# Shaping a nanobody against a DUF4258 protein

Look first at the aspartate that ends the target sequence, an acidic residue at the tip of a glycine-rich tail. Our target is a DUF4258 domain-containing protein from Actinomycetes, and our binder is a nanobody.

Target: MVLTYTYHARQRMRRRRVAEADVEHALRHHVERVTTPKDSIRYRGPGVNGGILKVWVVPDAGLTADKIIKSVAWDGVGDD

Starting nanobody: QVQLQESGGGLVQPGGSLRLSCAASGFTFGSYFMNWVRQAPGEGREWVSSISPKGSYKYYADSVKGRFTIARDNVKNTLYLLMDSLKSDDTAVYYCARRENAGSNSMDAYDSWGQGTQVTVSS

Here is the predicted structure of the unmutated complex.
């Protein structure tokens, strides 16, 4: 799986202390994948230390493991 | 006072199974993410698995996915870890931990810890 990070994603990762390993882990083990109104795909899955990460990617038909990361954010408390 | 108490650890052969339990008290158990974290001898703490407050979402580290199952019983205020296909690399003290806030990936986000239960996988 090859991930490409936009400039915006890199800035969000630095500010929010998200490592590339967290993004990779969350995508591999995602529990949620949805299309957003802003023409992106949002994944939700765990980072390497158990934080829950949201990852927005450029839509791609869902046929490749390679992804372009638009943004990241840690999820808040409570999800169900 | 928040209290977490693990049990169910022991000595098991490779390929064996164990079930860990964690009794929780002193807080509203069903309102929190609950977690298993382990520490092998001479190593740092390693996140293993998490379960959402109502149990709808279960999360696993790469090293245990497909072999371990996390569960919770919000009536009995008990967290579980069912461990199958155990390997020597699973040897560690296993901690039950409460996570106050999912807004960070820091180990400091675990605000309450049990005493731990030893799991030893040896031939």
């Amino acid at each position: 799986m090859v991930l490409t990070y936009t400039y915006h994603a890199r800035q969000r990762m630095r500010r929010r202390r998200v490592a590339e390993a967290d993004v990779e882990h969350a995508l591999r083990h995602h529990v949620e994948r949805v299309t957003t109104p802003k023409d992106s795909i949002r994944y939700r899955g765990p980072g390497v230390n158990g934080g829950i990460l949201k990852v927005w990617v450029v839509p791609d038909a869902g046929l490749t493991a390679d992804k372009i990361i638009k943004s990241v954010a840690w999820d808040g408390v409570g999800d169900d | 006072q928040v209290q977490l108490q693990e049990s169910g650890g022991g000595l098991v052969q490779p390929g064996g199974s164990l079930r860990l339990s964690c009794a929780a008290s002193g807080f509203t158990f069903g309102s929190y993410f609950m977690n298993w974290v382990r520490q092998a001898p001479g190593e740092g703490r390693e996140w293993v698995s998490s379960i959402s407050p109502k149990g709808s979402y279960k999360y696993y580290a790469d090293s245990v996915k497909g072999r371990f199952t996390i569960a919770r019983d919000n009536v009995k205020n008990t967290l579980y870890l069912l461990m199958d296909s155990l390997k020597s690399d699973d040897t560690a003290v296993y901690y039950c931990a409460r996570r106050e806030n999912a807004g960070s990936n820091s180990m400091d986000a675990y605000d309450s810890w049990g005493q731990g239960t030893q799991v030893t996988v040896s031939s």

Every structure here is computed, and every outcome is inferred from those models rather than measured. Numbering runs sequentially along each chain, with no antibody scheme.

At the start, the binder's CDR2 loop surrounds that aspartate, Asp80, with hydrogen bonds. Binder Tyr59 rests on target Val31, Gly45, Pro46 and Ile52, while Asn105 in CDR3 bonds to target Asp22 and the loop around Asn49. A script picks the substitutions, always in the binder, and we compare each variant with its parent, the best design so far.

## Variant 1

We begin with p.Ser52Arg + p.Tyr59Glu, which ranks far worse. The parent's Ser52 bonds to target Asp80, and its Tyr59 covers a largely nonpolar patch. Burying a charge there could be costly, but the variant has no reliable pose in which to check.

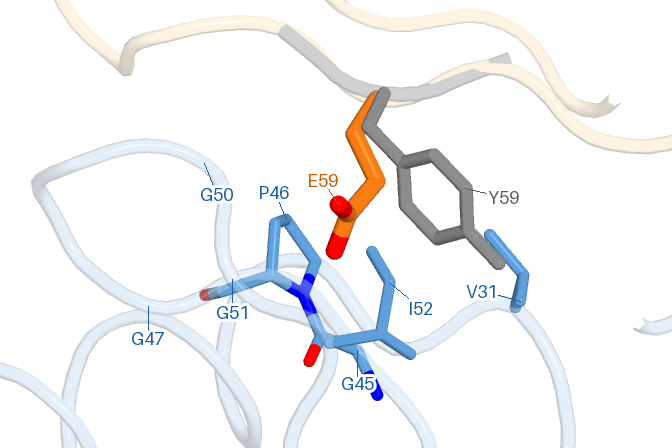
Here p.Tyr59Glu is overlaid on the parent's pose near target Val31, Pro46 and Ile52, with the old side chain gray, the new one orange and target residues blue. These views use one predicted model apiece and draw its polar contacts as dashes; only those that persist from model to model count as bonds in the text.

## Variant 2

Next, p.Phe33Tyr + p.Gly55Arg + p.Tyr59His + p.Ser104Tyr is predicted to bind worse. Both replaced aromatic rings touch target Ile52 in the parent, and histidine may cover that surface less well. With the new placement uncertain, we cannot single out a cause.

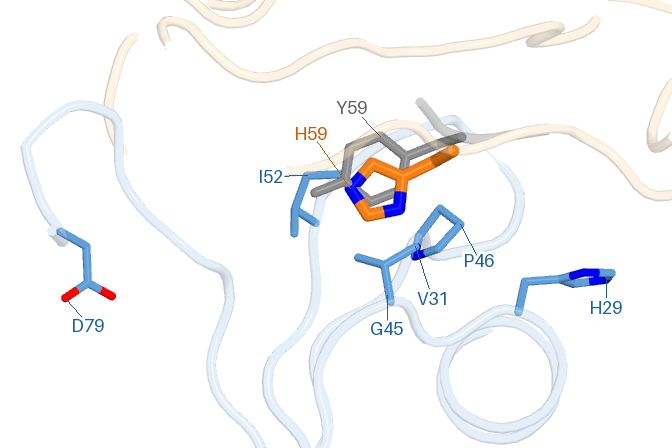
We see p.Tyr59His beside target Val31, Pro46 and Ile52.

## Variant 3

The set p.Phe33Tyr + p.Gly55Asn + p.Tyr57Phe + p.Arg99Thr is expected to hurt greatly. Binder Gly55 and Tyr57 both meet target Asp80 in the parent, so the hold on the tail may suffer, though no dependable new contacts confirm this.

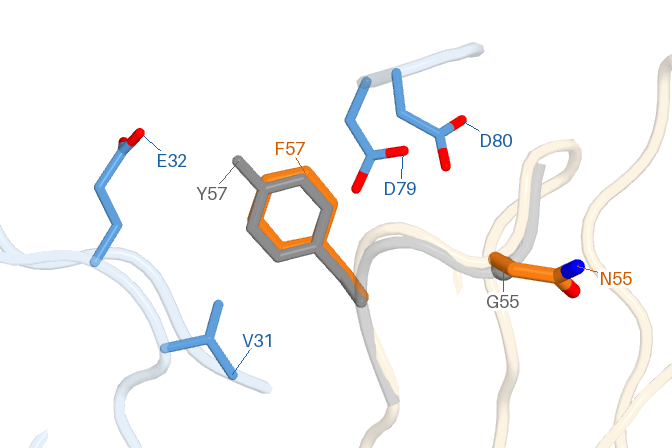
Both p.Tyr57Phe and p.Gly55Asn are overlaid on the parent's pose near target Val31, Asp79 and Asp80.

## Variant 4

With p.Ser50Arg + p.Ser56Arg + p.Tyr59Gly + p.Asn105Leu, the design is predicted to bind far more weakly, and it finds no convincing position. Glycine removes the ring over target Pro46, and leucine's side chain cannot hydrogen-bond to target Asp22. Several anchors probably go at once.

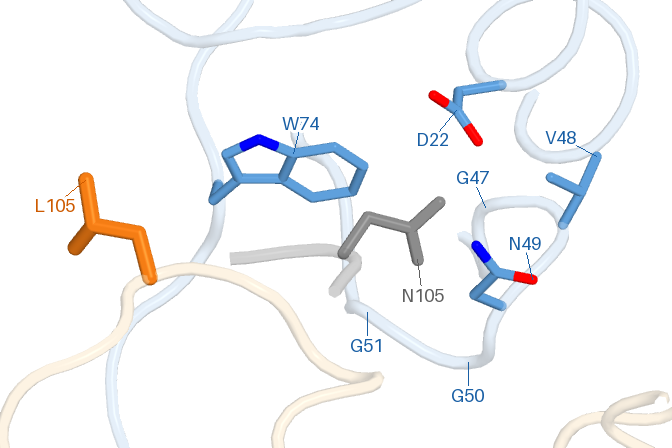
An overlay on the parent's pose shows p.Asn105Leu near target Asp22, Asn49 and Trp74.

## Variant 5

Now p.Ser52Thr + p.Pro53Ala + p.Gly55Ser + p.Lys58Thr ranks worse. The parent's Ser52 and Gly55 bond to target Asp80. Glycine allows unusual backbone angles that this turn may need, but the new model is too uncertain to tell.

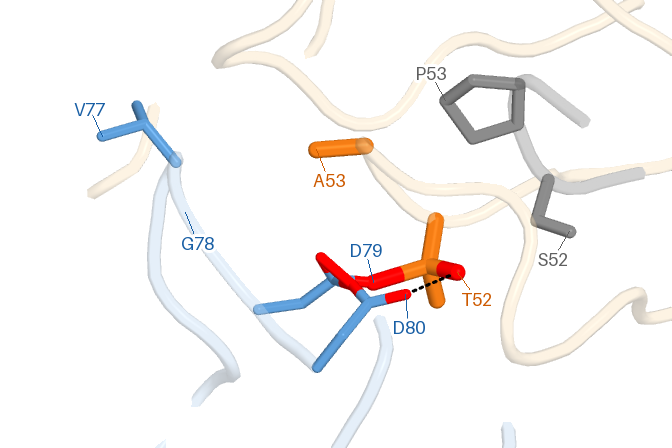
Here are p.Ser52Thr and p.Pro53Ala beside target Val77 through Asp80.

## Variant 6

The pair p.Phe33Tyr + p.Ser104Gly is expected to help. Binder Tyr33 stays against target Ile52, reaches Gly78 and gains a hydrogen bond to Asp75, while Gly104 only grazes the target. Binder Arg99 also engages target Asn49 through Gly51, although a salt bridge to target Arg28 disappears. We cannot divide the credit, and both substitutions carry forward.

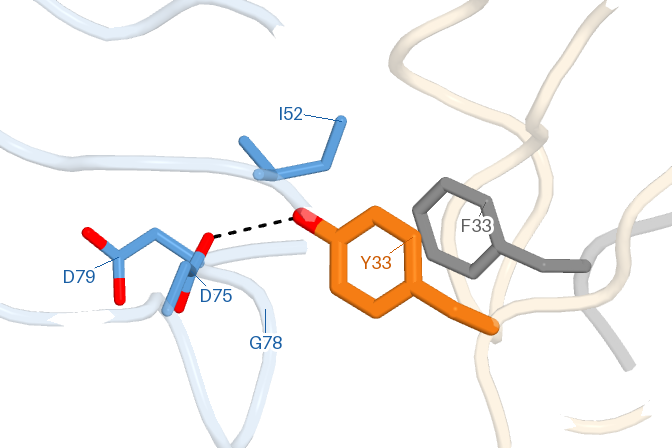
This view shows p.Phe33Tyr with target Ile52, Asp75 and Gly78.

## Variant 7

On its own, p.Lys54His ranks about the same. Either residue lies against target Asp80 and bonds to it through the backbone, which suggests that lysine's charge adds little. The parent keeps Lys54.

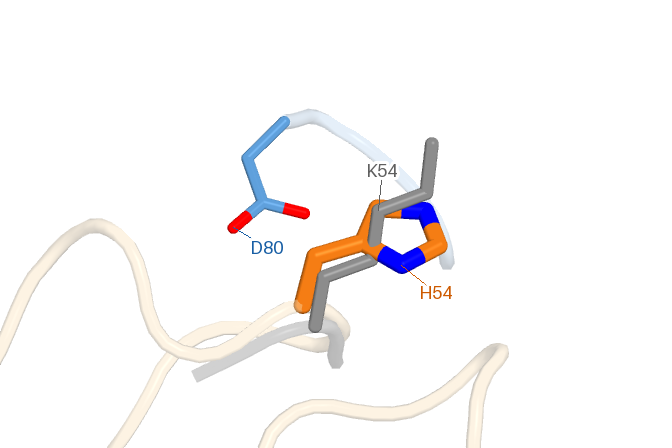
We see p.Lys54His next to target Asp80.

## Variant 8

Then p.Asn101Gly + p.Gly104Ser is expected to reduce affinity. Binder position 101 loosens its contact with target Gly76, while the new serine meets target Arg17. Binder Arg99 also loses its bond to target Asn49. Contacts are gained elsewhere too, so they explain the result only partly.

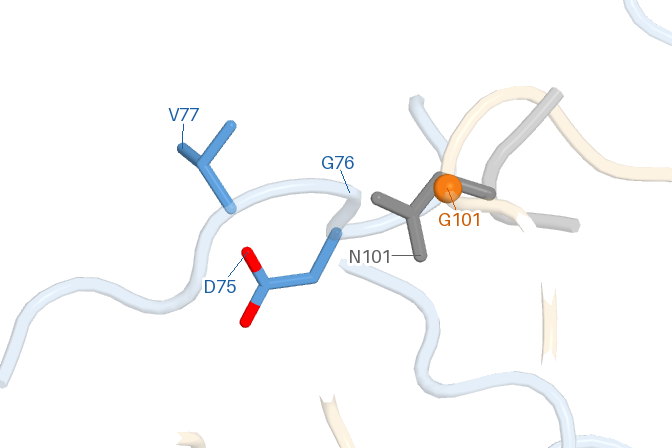
Here p.Asn101Gly appears beside target Asp75, Gly76 and Val77.

## Variant 9

The combination p.Ser52Asn + p.Ser56Pro + p.Arg99Gln + p.Gly104Arg ranks far worse. Both serines contact target Asp80 in the parent, and proline, lacking a backbone NH, may disrupt their loop. Glutamine might also loosen the hold near target Asn49, but no trustworthy complex emerges.

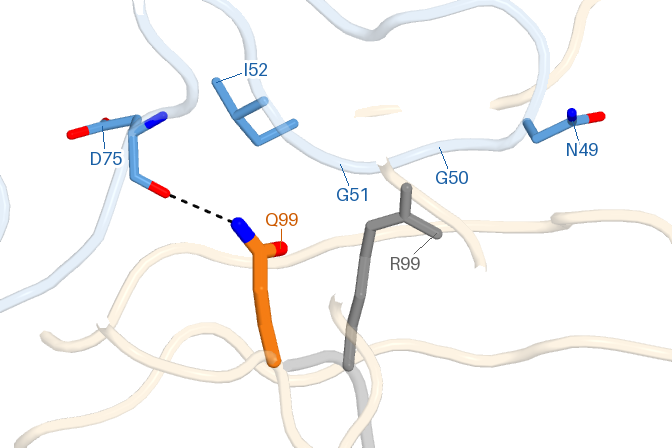
This close-up shows p.Arg99Gln with target Asn49, Gly50 and Gly51.

## Variant 10

Carrying p.Tyr33Trp + p.Pro53Ser + p.Lys54Arg + p.Tyr110Gln, the nanobody is predicted to bind much worse. The parent's two tyrosines bond to target Asp75 and the Asn49 backbone, respectively. Disturbing both regions may be the problem, although the new contacts are unresolved.

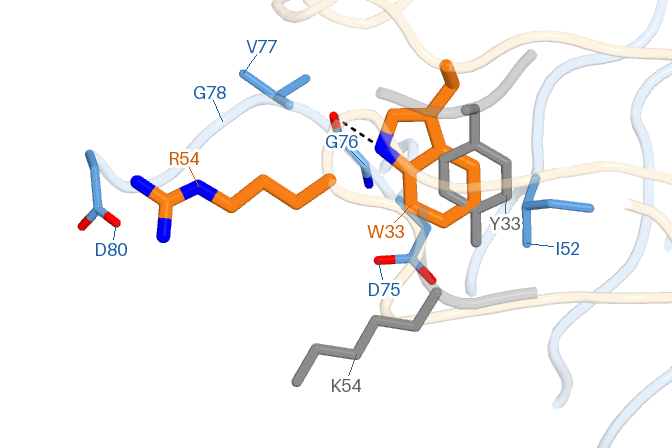
We see p.Tyr33Trp and p.Lys54Arg with target Ile52, Asp75 and Asp80.

## Variant 11

With p.Asn105His alone, the design is predicted to bind more tightly. Histidine keeps the hydrogen bonds to target Arg17, Asp22 and Asn49, and trades contact with Trp74 for Ala19 and Asp22. Its ring plausibly fills this polar site better while still serving the acid. His105 joins the parent.

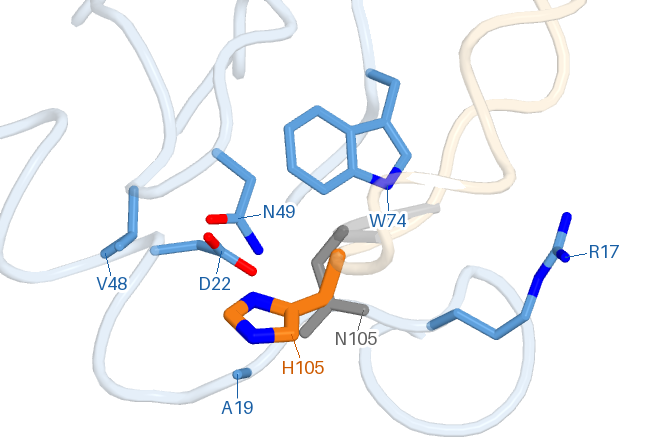
Here p.Asn105His sits among target Arg17, Ala19, Asp22 and Asn49.

## Variant 12

Next, p.Ser31Tyr + p.Tyr33Phe + p.Ser52Thr + p.Pro53Ala is expected to enhance affinity. Where serine has no steady contact, binder Tyr31 lies along target Val77 and Gly78, bonding backbone to backbone with the latter. Binder Phe33 gives up the bond to target Asp75 but gains a backbone bond to Gly76.

In CDR2, Thr52 keeps the bond to target Asp80 and adds packing. Ala53 adds a backbone bond to that aspartate, presumably through the NH that proline lacks. The tail seems more fully held, though no substitution is isolated. All four carry forward.

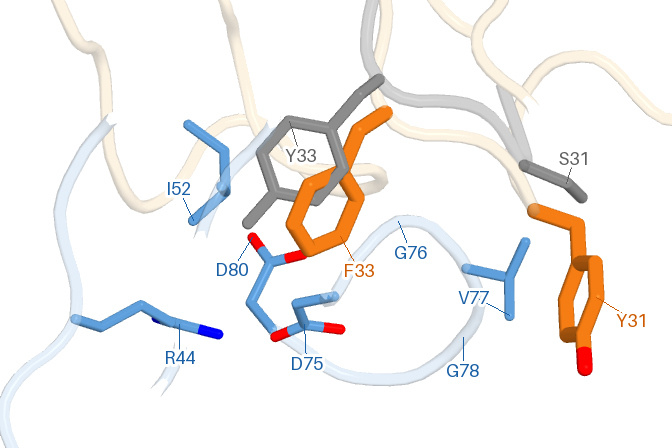
This view shows p.Tyr33Phe and p.Ser31Tyr with target Ile52 and Asp75 through Gly78.

## Variant 13

The pair p.Ser50Tyr + p.Lys54Ile ranks far worse. The nanobody shifts, and these positions leave target Ile52 and Asp80 for Asp60 and Asp39. Perhaps tyrosine cannot fit where the small serine sits.

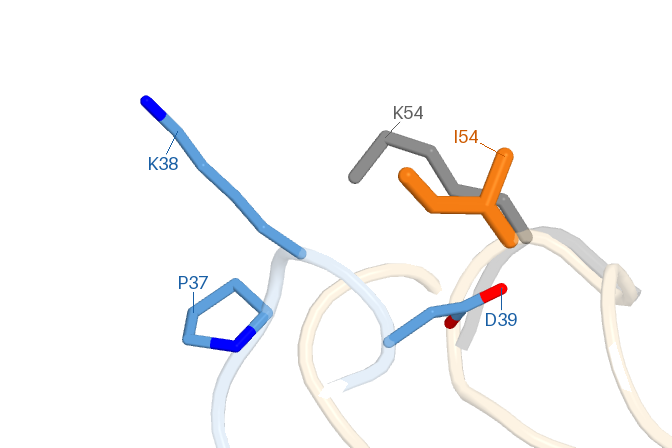
With the parent laid onto the variant's pose, p.Lys54Ile appears near target Pro37, Lys38 and Asp39.

## Variant 14

Together, p.Tyr31Ser + p.Gly55Ser + p.Gly104Ser + p.His105Asn are expected to hurt badly. They remove the rings lying against target Val77 and Ala19, along with two flexible glycines. The costs may add up, but there is no settled pose to inspect.

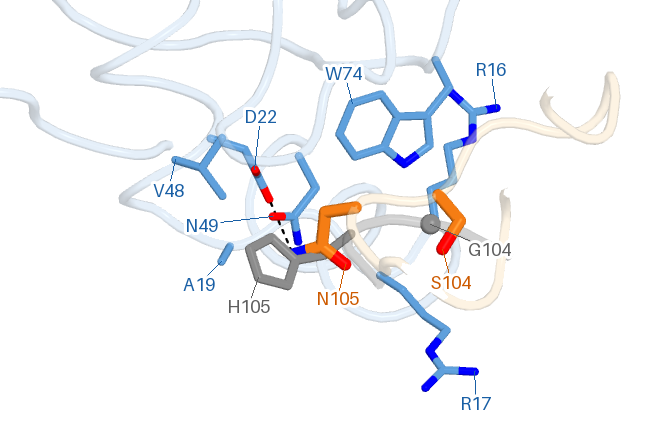
Here are p.His105Asn and p.Gly104Ser near target Arg17, Ala19 and Asp22.

## Variant 15

Now p.Ala53His + p.Lys54Asn is predicted to bind more weakly. Both positions lose their backbone bonds to target Asp80, and binder Thr52 and Ser56 each lose a bond to it too. The histidine's contact with target Gly78 apparently cannot compensate.

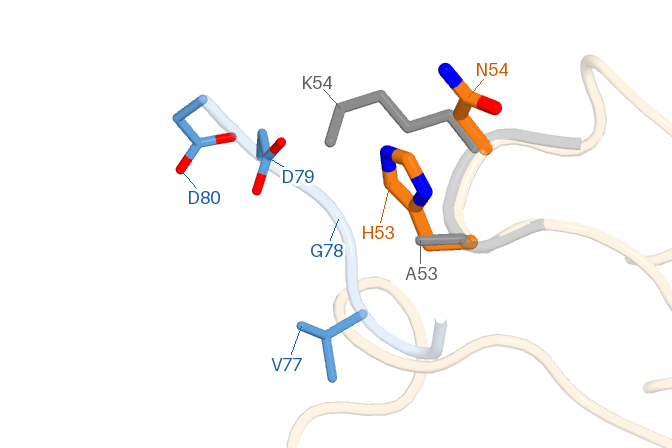
We see p.Ala53His and p.Lys54Asn beside target Val77 through Asp80.

## Variant 16

The reversion p.His105Asn ranks worse. Asparagine still bonds to target Arg17, Asp22 and Asn49 and regains Trp74, but loses the packing against Ala19 and Asp22 and a side-chain bond to Asn49. This isolates the preference for histidine in a second background.

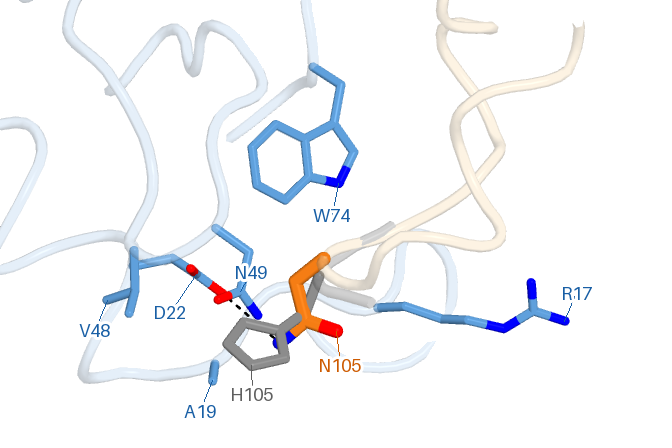
This close-up shows p.His105Asn with target Ala19, Asp22, Asn49 and Trp74.

## Variant 17

Then p.Ser50Arg + p.Asn101Ser is expected to reduce affinity sharply. The binder sits differently, its position 50 leaving target Ile52, and the new residues merely brush target Ala61 and Arg33. Crowding at binder position 50 is again a reasonable guess.

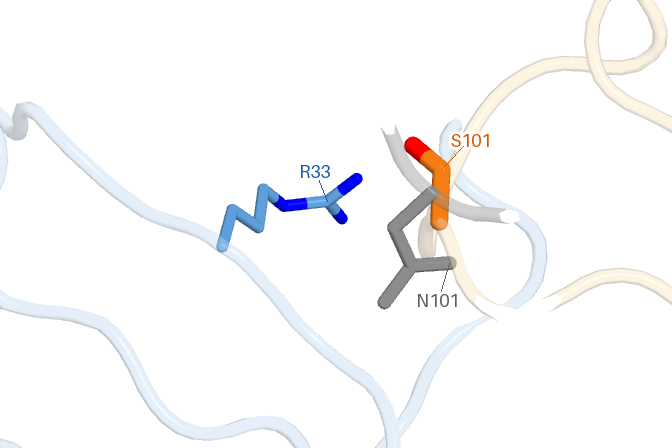
With the parent laid onto the variant's pose, p.Asn101Ser appears near target Arg33.

## Variant 18

With p.Lys54Asn + p.Ser56His, the design is predicted to bind worse. Both positions lose their bonds and packing with target Asp80, leaving only a faint touch between the asparagine and target Asp79. Releasing the tail's tip is the likely cost.

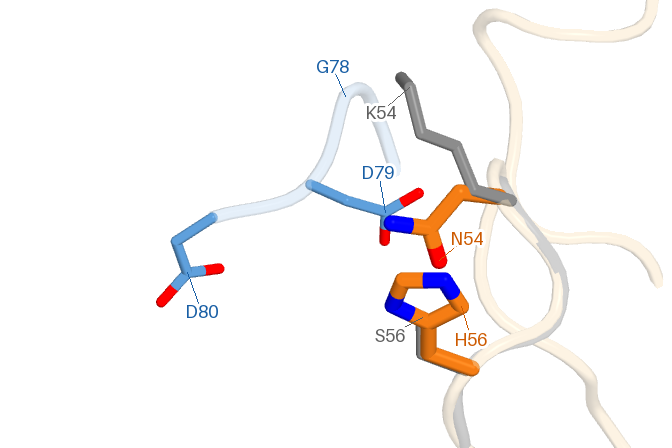
Here p.Lys54Asn and p.Ser56His appear with target Gly78, Asp79 and Asp80.

## What this target wants

Our best design is variant 12, which ranks far better than the start and has a confidently modelled interface. Its net changes are p.Ser31Tyr + p.Ser52Thr + p.Pro53Ala + p.Ser104Gly + p.Asn105His.

Final nanobody: QVQLQESGGGLVQPGGSLRLSCAASGFTFGYYFMNWVRQAPGEGREWVSSITAKGSYKYYADSVKGRFTIARDNVKNTLYLLMDSLKSDDTAVYYCARRENAGGHSMDAYDSWGQGTQVTVSS

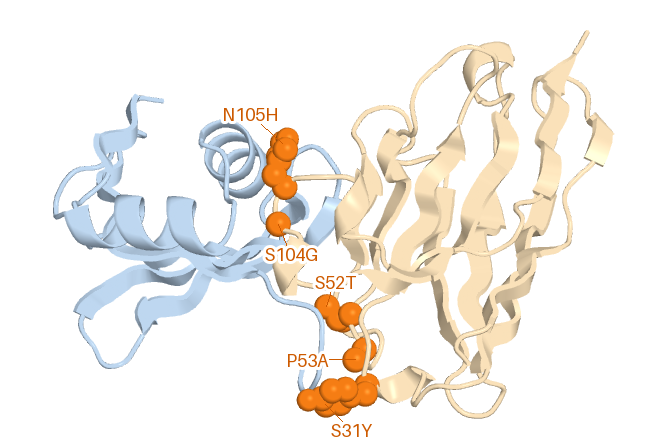
The whole complex shows the target in pale blue, the binder in pale orange and the side chains changed from the start as orange spheres.

The predictions favor a CDR2 loop that cups target Asp80, largely through backbone hydrogen bonds, with small residues at binder positions 52, 53, 55 and 56. Position 54 accepts lysine or histidine. They also favor aromatic rings at binder positions 31 to 33 along the tail, and keeping binder Tyr57 and Tyr59 on the surface around target Val31. The clearest single preference is histidine at binder position 105, which both packs and hydrogen-bonds at target Asp22.

The models disfavor bulk at binder position 50, replacing binder Gly55 or Tyr59, and CDR2 changes that release target Asp80. Those cautions come from combined substitutions, so they are less certain than the case for histidine.